The target is an HTH hxlR-type domain-containing protein from Bacillales.

Target sequence: MNSPYSQKIVQPDISLTICGYSKVLEIVSNKWTGLVIYAMEDGIIRYGDMRRRIEGISKKMLTQTLRQLERDGLVNRKITPAVPPIVEYSLSGLGESLLVPMKALNQWTKENYSQVELARENYDRINSGE

Starting antibody Fv, with VH and VL each numbered sequentially: VH: EVQLVESGGGLVQPGGSLRLSCAASGFTFSKYEMNWVRQAPGKGLEWVSWISLGGDKTYYADSVKGRFTISRDNAKNSLSLQMNSLRDEDTAVYYCARELDYEFGNTIDVWGQGTTVTVSS VL: DIQMTQSPSSVSASVGDRVTITCRASQGIYDNVAWYQQKPGKAPKFLIYAASSLQSGVPSRFSGSGSGTDFTLTISSLQPEDFATYYCLQDYDDFYTFGGGTKVEIK

Predicted starting complex, target first:
């Protein structure tokens, strides 16, 4: 039997669809987004160079990722007059600032992921056969 | 100045093999991805294959996958297409084609004059 | 598997006419479309990239437009040397796809 007082509606105060944090998580959780951002870490790069350097990326995925990053203000392109025009990509100031939390997460992973794997392996061993 | 010259076309029987070559000049060949495109008599253009700068990554149209192999030799400025298990529908003019980078992609900017492959019994 | 549906298959027009050729992609491809001109017995000639950017040396009477799925090539004032077949190309995917072609005939 539930008490009427315990039935007070408690609204969710954690939402992934409303706050900007969840939108940024969508950006960084895409593996291609992270790899494309890292490809620009060392400075200016061309579309074809990214396509070659990022293992496994398709043109479709590279184009979608670059357009989304430009839409979100994380990359800039520079067009140099030539025949044909030279188009180069770099991180914006906002894009460079996003590298800081991304590198922090990468460092945590380098330091701790073996412990995550051990925990998972141990859990699987204990729970196998059920 | 920029030139692509195809060679190696000819008459071949169904089930046969043929190797096409493309000699590139007037540009730094190793800095461009390359394509083969074909055109059957009286028909439209059909993309055949693509190869990356180093030759380590390749794509094929479904119609030729498993039968054709694209390769390149950057030291010799040459592109090749090995065609095996040839069929009547492979009869076409075959064009060597250079890829151009642009803002959000790559496209074909330079074409050779083509070499004719005829597959008939 | 991105299909490019090009129309019309042919058009007859007089010198000075405005000619419009369309391509429709089977899915959204941004502006990843190129246009080519091919005269009989010749290799294709590159005209337009990124839907609307003219390649160097292409006469200004040629223009391209569109984004997403619907693209057009326009010749604002047809000249005798524009008798040719025109092809669109999607360059969005790793697997390029040409439209079926549009033959432009001068009356």
């Amino acid at each position: 039997m539930n008490s009427p007082y315990s039935q007070k509606i408690v609204q969710p105060d954690i939402s992934l669809t409303i706050c900007g944090y969840s939108k940024v998580l969508e950006i960084v959780s895409n593996k291609w987004t992270g790899l494309v951002i890292y490809a620009m870490e060392d400075g200016i790069i061309r579309y074809g160079d990214m396509r070659r350097r990022i293992e496994g990326i398709s043109k479709k995925m590279l184009t979608q990722t670059l357009r989304q990053l430009e839409r979100d203000g994380l990359v800039n392109r520079k067009i140099t007059p030539a025949v044909p025009p030279i188009v180069e990509y770099s991180l914006s100031g906002l894009g460079e600032s996003l590298l800081v939390p991304m590198k922090a997460l990468n460092q945590w992973t380098k330091e701790n992921y073996s412990q995550v794997e051990l925990a998972r392996e141990n859990y699987d061993r204990i729970n196998s056969g059920e | 100045e920029v030139q692509l010259v195809e060679s190696g076309g000819g008459l071949v029987q169904p089930g046969g093999s043929l190797r096409l070559s493309c000699a590139a000049s007037g540009f730094t060949f190793s800095k461009y991805e390359m394509n083969w495109v074909r055109q059957a008599p009286g028909k439209g253009l059909e993309w055949v294959s693509w190869i990356s700068l180093g030759g380590d990554k390749t794509y094929y149209a479904d119609s030729v996958k498993g039968r054709f192999t694209i390769s390149r030799d950057n030291a010799k400025n040459s592109l090749s297409l090995q065609m095996n298990s040839l069929r009547d529908e492979d009869t076409a003019v075959y064009y060597c084609a250079r890829e151009l980078d642009y803002e959000f992609g790559n496209t074909i900017d330079v074409w050779g004059q083509g070499t004719t492959v005829t597959v008939s019994s | 598997d991105i299909q490019m549906t090009q129309s019309p298959s042919s058009v007859s027009a007089s010198v000075g006419d405005r000619v419009t050729i369309t391509c429709r992609a089977s899915q959204g491809i941004y502006d990843n479309v190129a246009w080519y001109q091919q005269k009989p017995g010749k290799a294709p000639k590159f005209l337009i990239y990124a839907a609307s950017s003219l390649q160097s040396g292409v006469p200004s009477r040629f223009s391209g437009s569109g984004s997403g799925t619907d693209f057009t090539l326009t010749i604002s004032s047809l000249q005798p040397e524009d008798f040719a077949t025109y092809y669109c190309l999607q360059d969005y995917d790793d697997f390029y796809t040409f439209g079926g072609g549009t033959k432009v005939e001068i009356k």

All structures and outcomes are computed rather than measured, each effect coming from a comparison of predicted interfaces.

The first trial combines VH p.Glu103Arg with VL p.Tyr96Asn, and predicted affinity stands below that of the starting design, which remains the working design. VH Glu103, in CDR-H3, lies against target Arg77 and Ile79, while VL Tyr96 only grazes target Lys59. The variant cannot be placed reliably on the target. Repulsion between the new arginine and target Arg77 is plausible, but the two mutations are not separated.

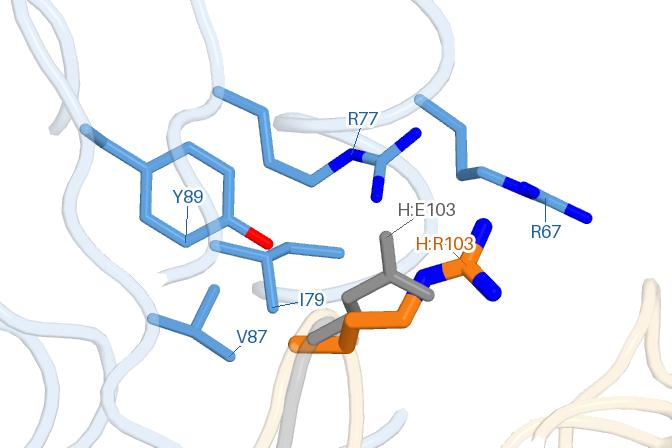
VH p.Glu103Arg near target Arg77, Ile79 and Tyr89, with the old side chain gray, the new one orange and target residues blue. Each close-up shows one of several predicted models, with close polar atoms joined by dashes; the text goes by what most predictions agree on, which may be fewer bonds.

The VH p.Glu103Asp variant, set against the working design, is a stronger predicted binder and is carried forward. Aspartate forms a salt bridge with Arg77, on a target strand, which glutamate does not. It gives up contact with target Ile79, and the backbone hydrogen bond to target Tyr89 passes to VH Phe104. The shorter side chain probably positions the same charge better.

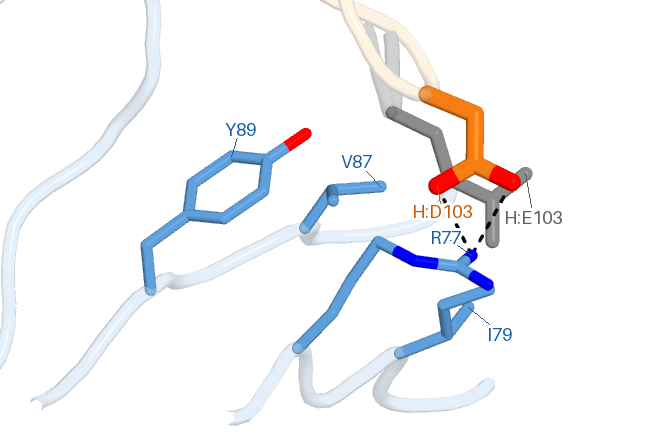
VH p.Glu103Asp beside target Arg77, Ile79, Val87 and Tyr89.

With VL p.Gln27Ala and VL p.Asp94Glu, the modelled bond with the target is weaker than in the working design. VL Gln27 is marginal to target Lys60, whereas VL Asp94, in CDR-L3, pairs with target Arg51, rests against Ser58 and Lys59, and hydrogen-bonds to the latter's backbone. An extra methylene could disturb this arrangement, although there is no dependable structure to confirm it.

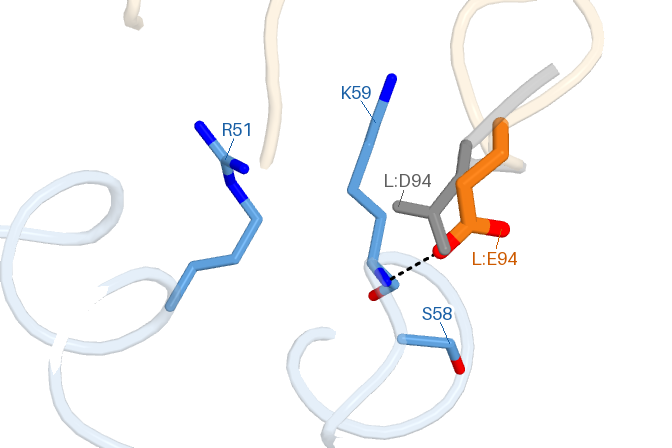
VL p.Asp94Glu with target Arg51, Ser58 and Lys59.

Predicted affinity after VH p.Asn106Leu and VL p.Tyr92Asp stands far below that of the working design. VH Asn106 contacts target Tyr47 and bonds through its backbone to Lys59. VL Tyr92 lies along a target helix, covering Lys60 and Thr63 and hydrogen-bonding to Gln64 and the Lys60 backbone. The new binding geometry is uncertain, and the cost may come from losing the polar amide, the aromatic ring or both.

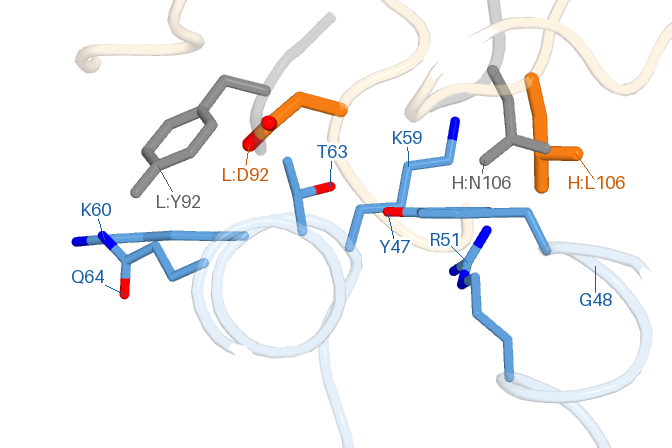
VH p.Asn106Leu and VL p.Tyr92Asp among target Tyr47, Lys59, Lys60, Thr63 and Gln64.

The variant carrying VH p.Tyr59His and VL p.Tyr30Trp is a weaker predicted binder than the working design. In CDR-L1, tyrosine meets both Gln64 and Arg67 of the target, but tryptophan keeps only Arg67, suggesting that the larger ring fits this helix less well. VH His59 loses a faint contact with target Arg51. Elsewhere, VL Asp93 gains a backbone hydrogen bond to target Lys59, while VH Asn106 loses its own and VH Trp50 parts from target Arg51.

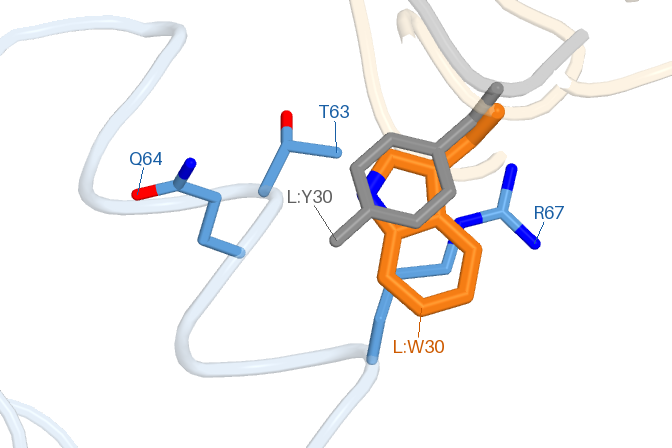
VL p.Tyr30Trp next to target Thr63, Gln64 and Arg67.

In the VH p.Asn106Trp and VL p.Asn32Asp variant, computed binding is much weaker than in the working design. A bulky indole replaces the small amide beside target Tyr47 and Lys59, and a charge appears where VL Asn32 skims target Thr63 and Arg67. Crowding by tryptophan is a reasonable inference, but the complex is too uncertain to assign a cause.

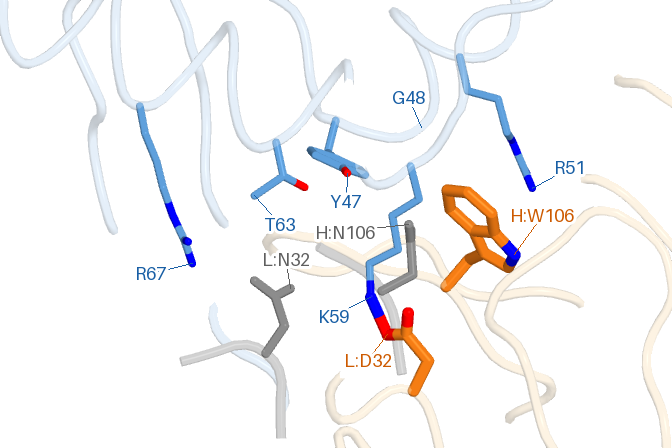
VH p.Asn106Trp and VL p.Asn32Asp with target Tyr47, Lys59, Thr63 and Arg67.

After VH p.Asp101Leu and VH p.Phe104Tyr, expected affinity falls far below that of the working design. VH Asp101 just reaches target Arg46 and Gly48, while VH Phe104 nestles among target Leu66, Arg67, Arg77 and Tyr89. No trustworthy arrangement emerges for the variant. Removing an acid near arginine could be costly, as could adding a hydroxyl to a closely surrounded ring.

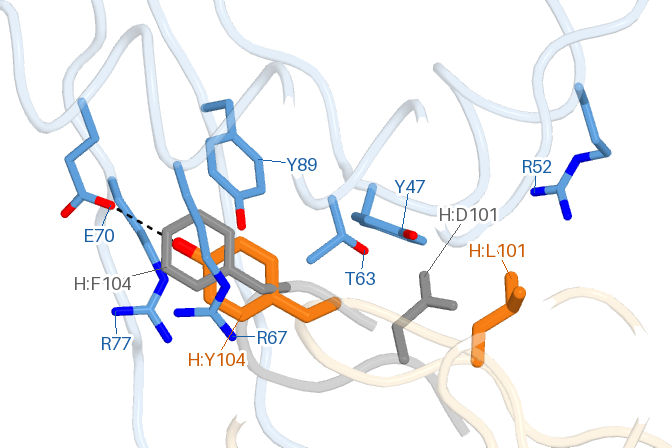
VH p.Phe104Tyr and VH p.Asp101Leu amid target Tyr47, Arg52, Arg67, Arg77 and Tyr89.

Set against the working design, the VH p.Asp101Glu and VL p.Ser53Arg variant is a stronger predicted binder, and both mutations are kept. The longer glutamate reaches a target loop, forming a salt bridge with Arg46 and a hydrogen bond to the Gly48 backbone. VL Arg53 replaces a serine with no lasting contact and brings a like charge near target Arg77. The contacts therefore point to the glutamate, though the trial does not isolate it.

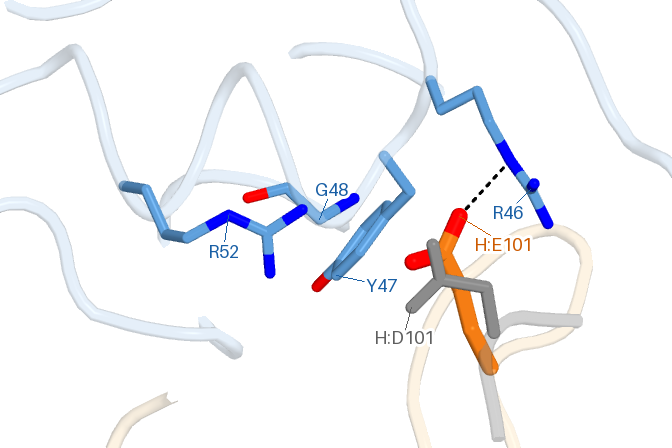
VH p.Asp101Glu alongside target Arg46, Tyr47 and Gly48.

In the VH p.Glu33Val variant, the modelled bond with the target is far weaker than in the working design. This CDR-H1 glutamate forms a salt bridge with target Arg52, whereas valine makes no persistent contact. Here a single mutation accounts for the loss, probably because it removes a negative charge facing a basic target helix.

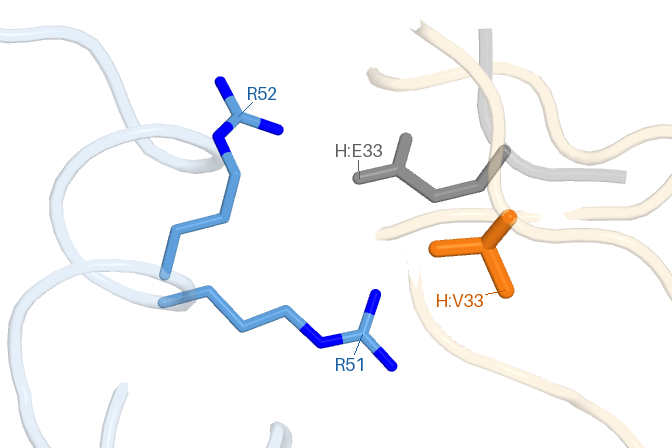
VH p.Glu33Val opposite target Arg51 and Arg52.

Predicted affinity after VL p.Arg53Lys and VL p.Tyr92Gln stands far below that of the working design. Lysine preserves the positive charge near target Arg77, while glutamine removes the ring covering target Lys60 and Thr63. The variant's contacts cannot be read with confidence, but this second large loss involving a non-aromatic residue at VL position 92 suggests that the ring matters.

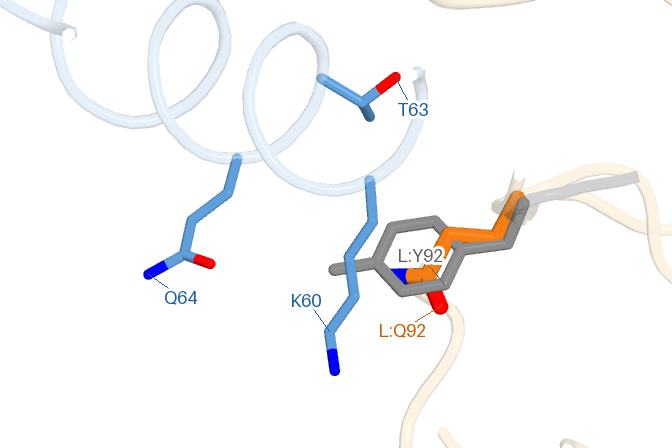
VL p.Tyr92Gln beside target Lys60, Thr63 and Gln64.

The VH p.Phe104Ile and VL p.Tyr92Phe variant is predicted to be a weaker binder than the working design. VH Ile104 retains most neighbours and adds target Tyr47, but loses target Arg77 and the backbone hydrogen bond to Thr63. VL Phe92 still covers the target helix, yet without a hydroxyl it touches Gln64 instead of hydrogen-bonding to it. These losses apparently outweigh new links from VH Glu33 to target Arg51 and from VL Tyr96 to target Lys59.

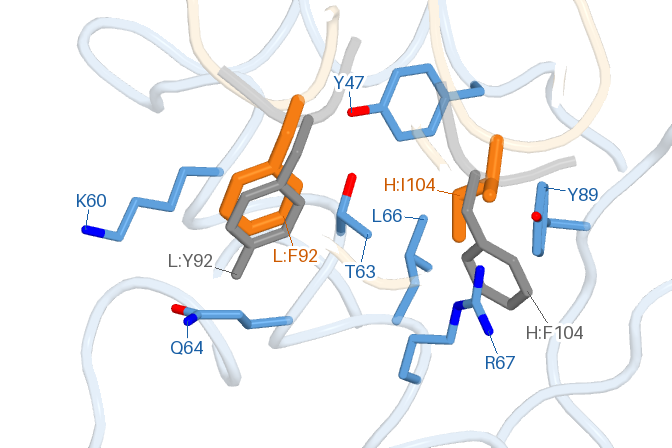
VH p.Phe104Ile and VL p.Tyr92Phe with target Tyr47, Lys60, Thr63, Gln64 and Tyr89.

With VH p.Glu33Lys and VH p.Leu100Pro, computed binding is much weaker than in the working design. Lysine reverses the charge that pairs with target Arg52, and proline replaces a leucine resting on target Pro84. Charge repulsion and a constrained CDR-H3 backbone are both credible causes, but the variant has no reliable modelled placement to distinguish them.

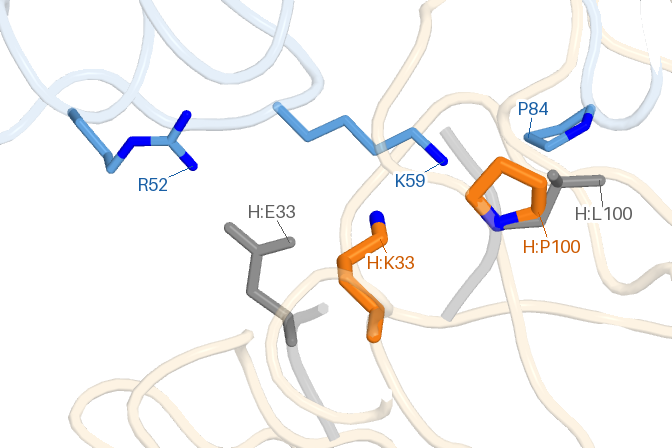
VH p.Glu33Lys and VH p.Leu100Pro near target Arg52, Lys59 and Pro84.

Expected affinity after VH p.Lys57Asn and VH p.Phe104Tyr stands below that of the working design. Neither residue at VH position 57 engages the target consistently. VH Tyr104 keeps the contacts of phenylalanine and adds hydrogen bonds to target Glu70 and Arg77, so the contacts do not explain the decline. One possibility is that stripping water from the hydroxyl costs more than those bonds return.

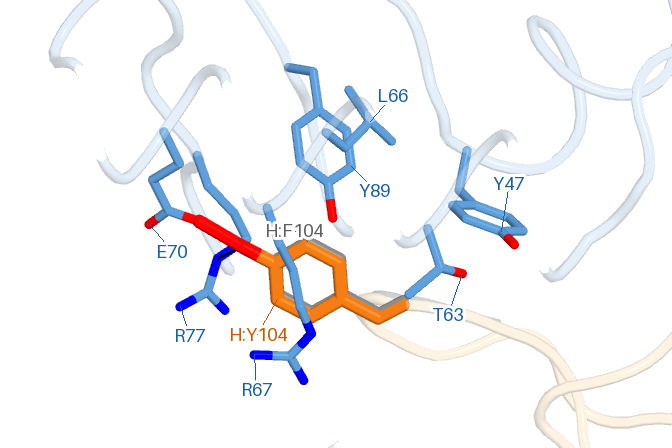
VH p.Phe104Tyr among target Leu66, Arg67, Glu70, Arg77 and Tyr89.

The VH p.Leu100Ile and VH p.Asn106Gln variant is a stronger predicted binder than the working design and takes its place. Isoleucine maintains the contact with target Pro84. Glutamine keeps the backbone hydrogen bond to target Lys59 and, being one methylene longer, also meets Tyr47 and hydrogen-bonds to Arg51. VH Phe104 gains contacts with target Glu70 and Tyr89, and VL Tyr96 bonds to target Lys59. Either mutation may contribute. VH Glu33 and VH Leu53 both release target Arg52, so that particular salt bridge appears dispensable here, with the acid itself still present.

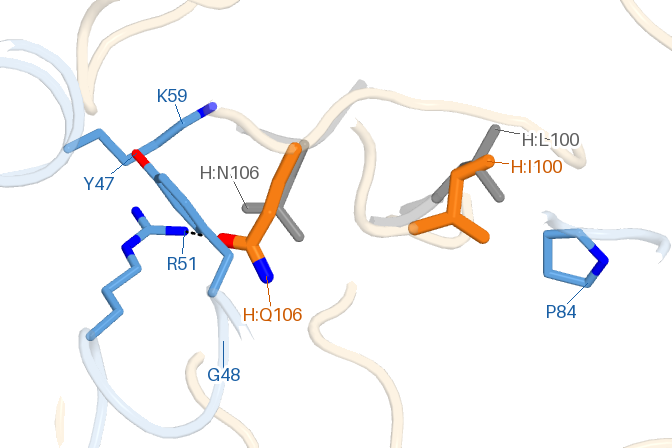
VH p.Asn106Gln and VH p.Leu100Ile with target Tyr47, Arg51, Lys59 and Pro84.

In the VH p.Arg98Leu and VL p.Tyr30Phe variant, the modelled bond with the target is far weaker than in the working design. VH Leu98 settles against target Pro84, which arginine only brushes, and VL Phe30 retains target Gln64 and Arg67. VL Asp94 loses target Ser58, but other contacts appear, leaving the large decline unexplained. The arginine, at the base of CDR-H3, may support the shape of that loop.

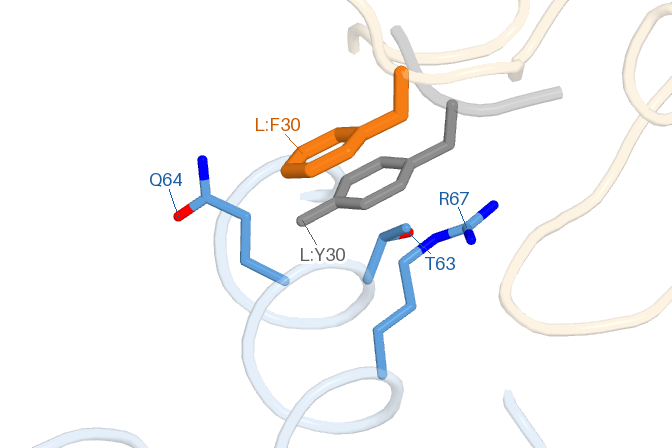
VL p.Tyr30Phe next to target Thr63, Gln64 and Arg67.

The best design overall carries VH p.Leu100Ile, p.Asp101Glu, p.Glu103Asp and p.Asn106Gln, together with VL p.Ser53Arg. Its predicted binding is far stronger than that of the starting design, and its interface is modelled with moderate confidence.

Final sequence: VH: EVQLVESGGGLVQPGGSLRLSCAASGFTFSKYEMNWVRQAPGKGLEWVSWISLGGDKTYYADSVKGRFTISRDNAKNSLSLQMNSLRDEDTAVYYCAREIEYDFGQTIDVWGQGTTVTVSS VL: DIQMTQSPSSVSASVGDRVTITCRASQGIYDNVAWYQQKPGKAPKFLIYAASRLQSGVPSRFSGSGSGTDFTLTISSLQPEDFATYYCLQDYDDFYTFGGGTKVEIK

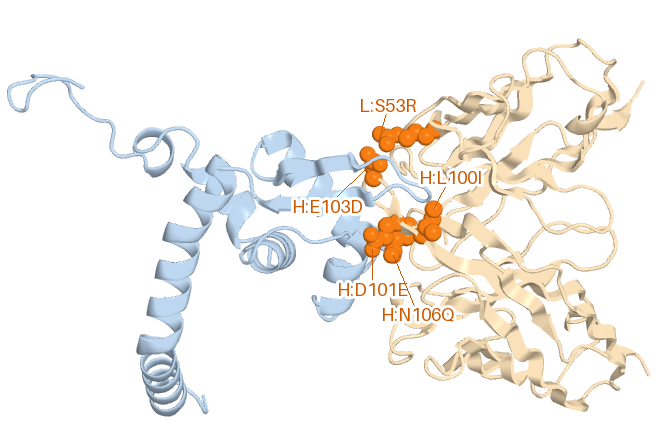
The whole final complex, with the target pale blue, the binder pale orange and side chains that differ from the start as orange spheres.

The predictions favor a binder that meets this target's many arginines with acids of suitable length. These are VH Asp103 for target Arg77, VH Glu101 for target Arg46, VH Glu99 and VL Asp94 for target Arg51, and VL Asp31 for target Arg67, with VH Glu33 retained near target Arg51 and Arg52. Against the target helix running from Lys59 to Glu70, they favor the aromatic rings of VH Phe104, VL Tyr92 and VL Tyr30. An aliphatic VH Ile100 on target Pro84 and a polar VH Gln106 beside target Tyr47 and Arg51 complete the core.

The clearest thing to avoid is removal of the acid at VH position 33. On the less direct evidence of paired mutations, the predictions also disfavor a positive charge at VH 103, large hydrophobic residues at VH 106, non-aromatic residues at VL 92, and replacement of VH Arg98 or VH Phe104, even where the substitute adds contacts.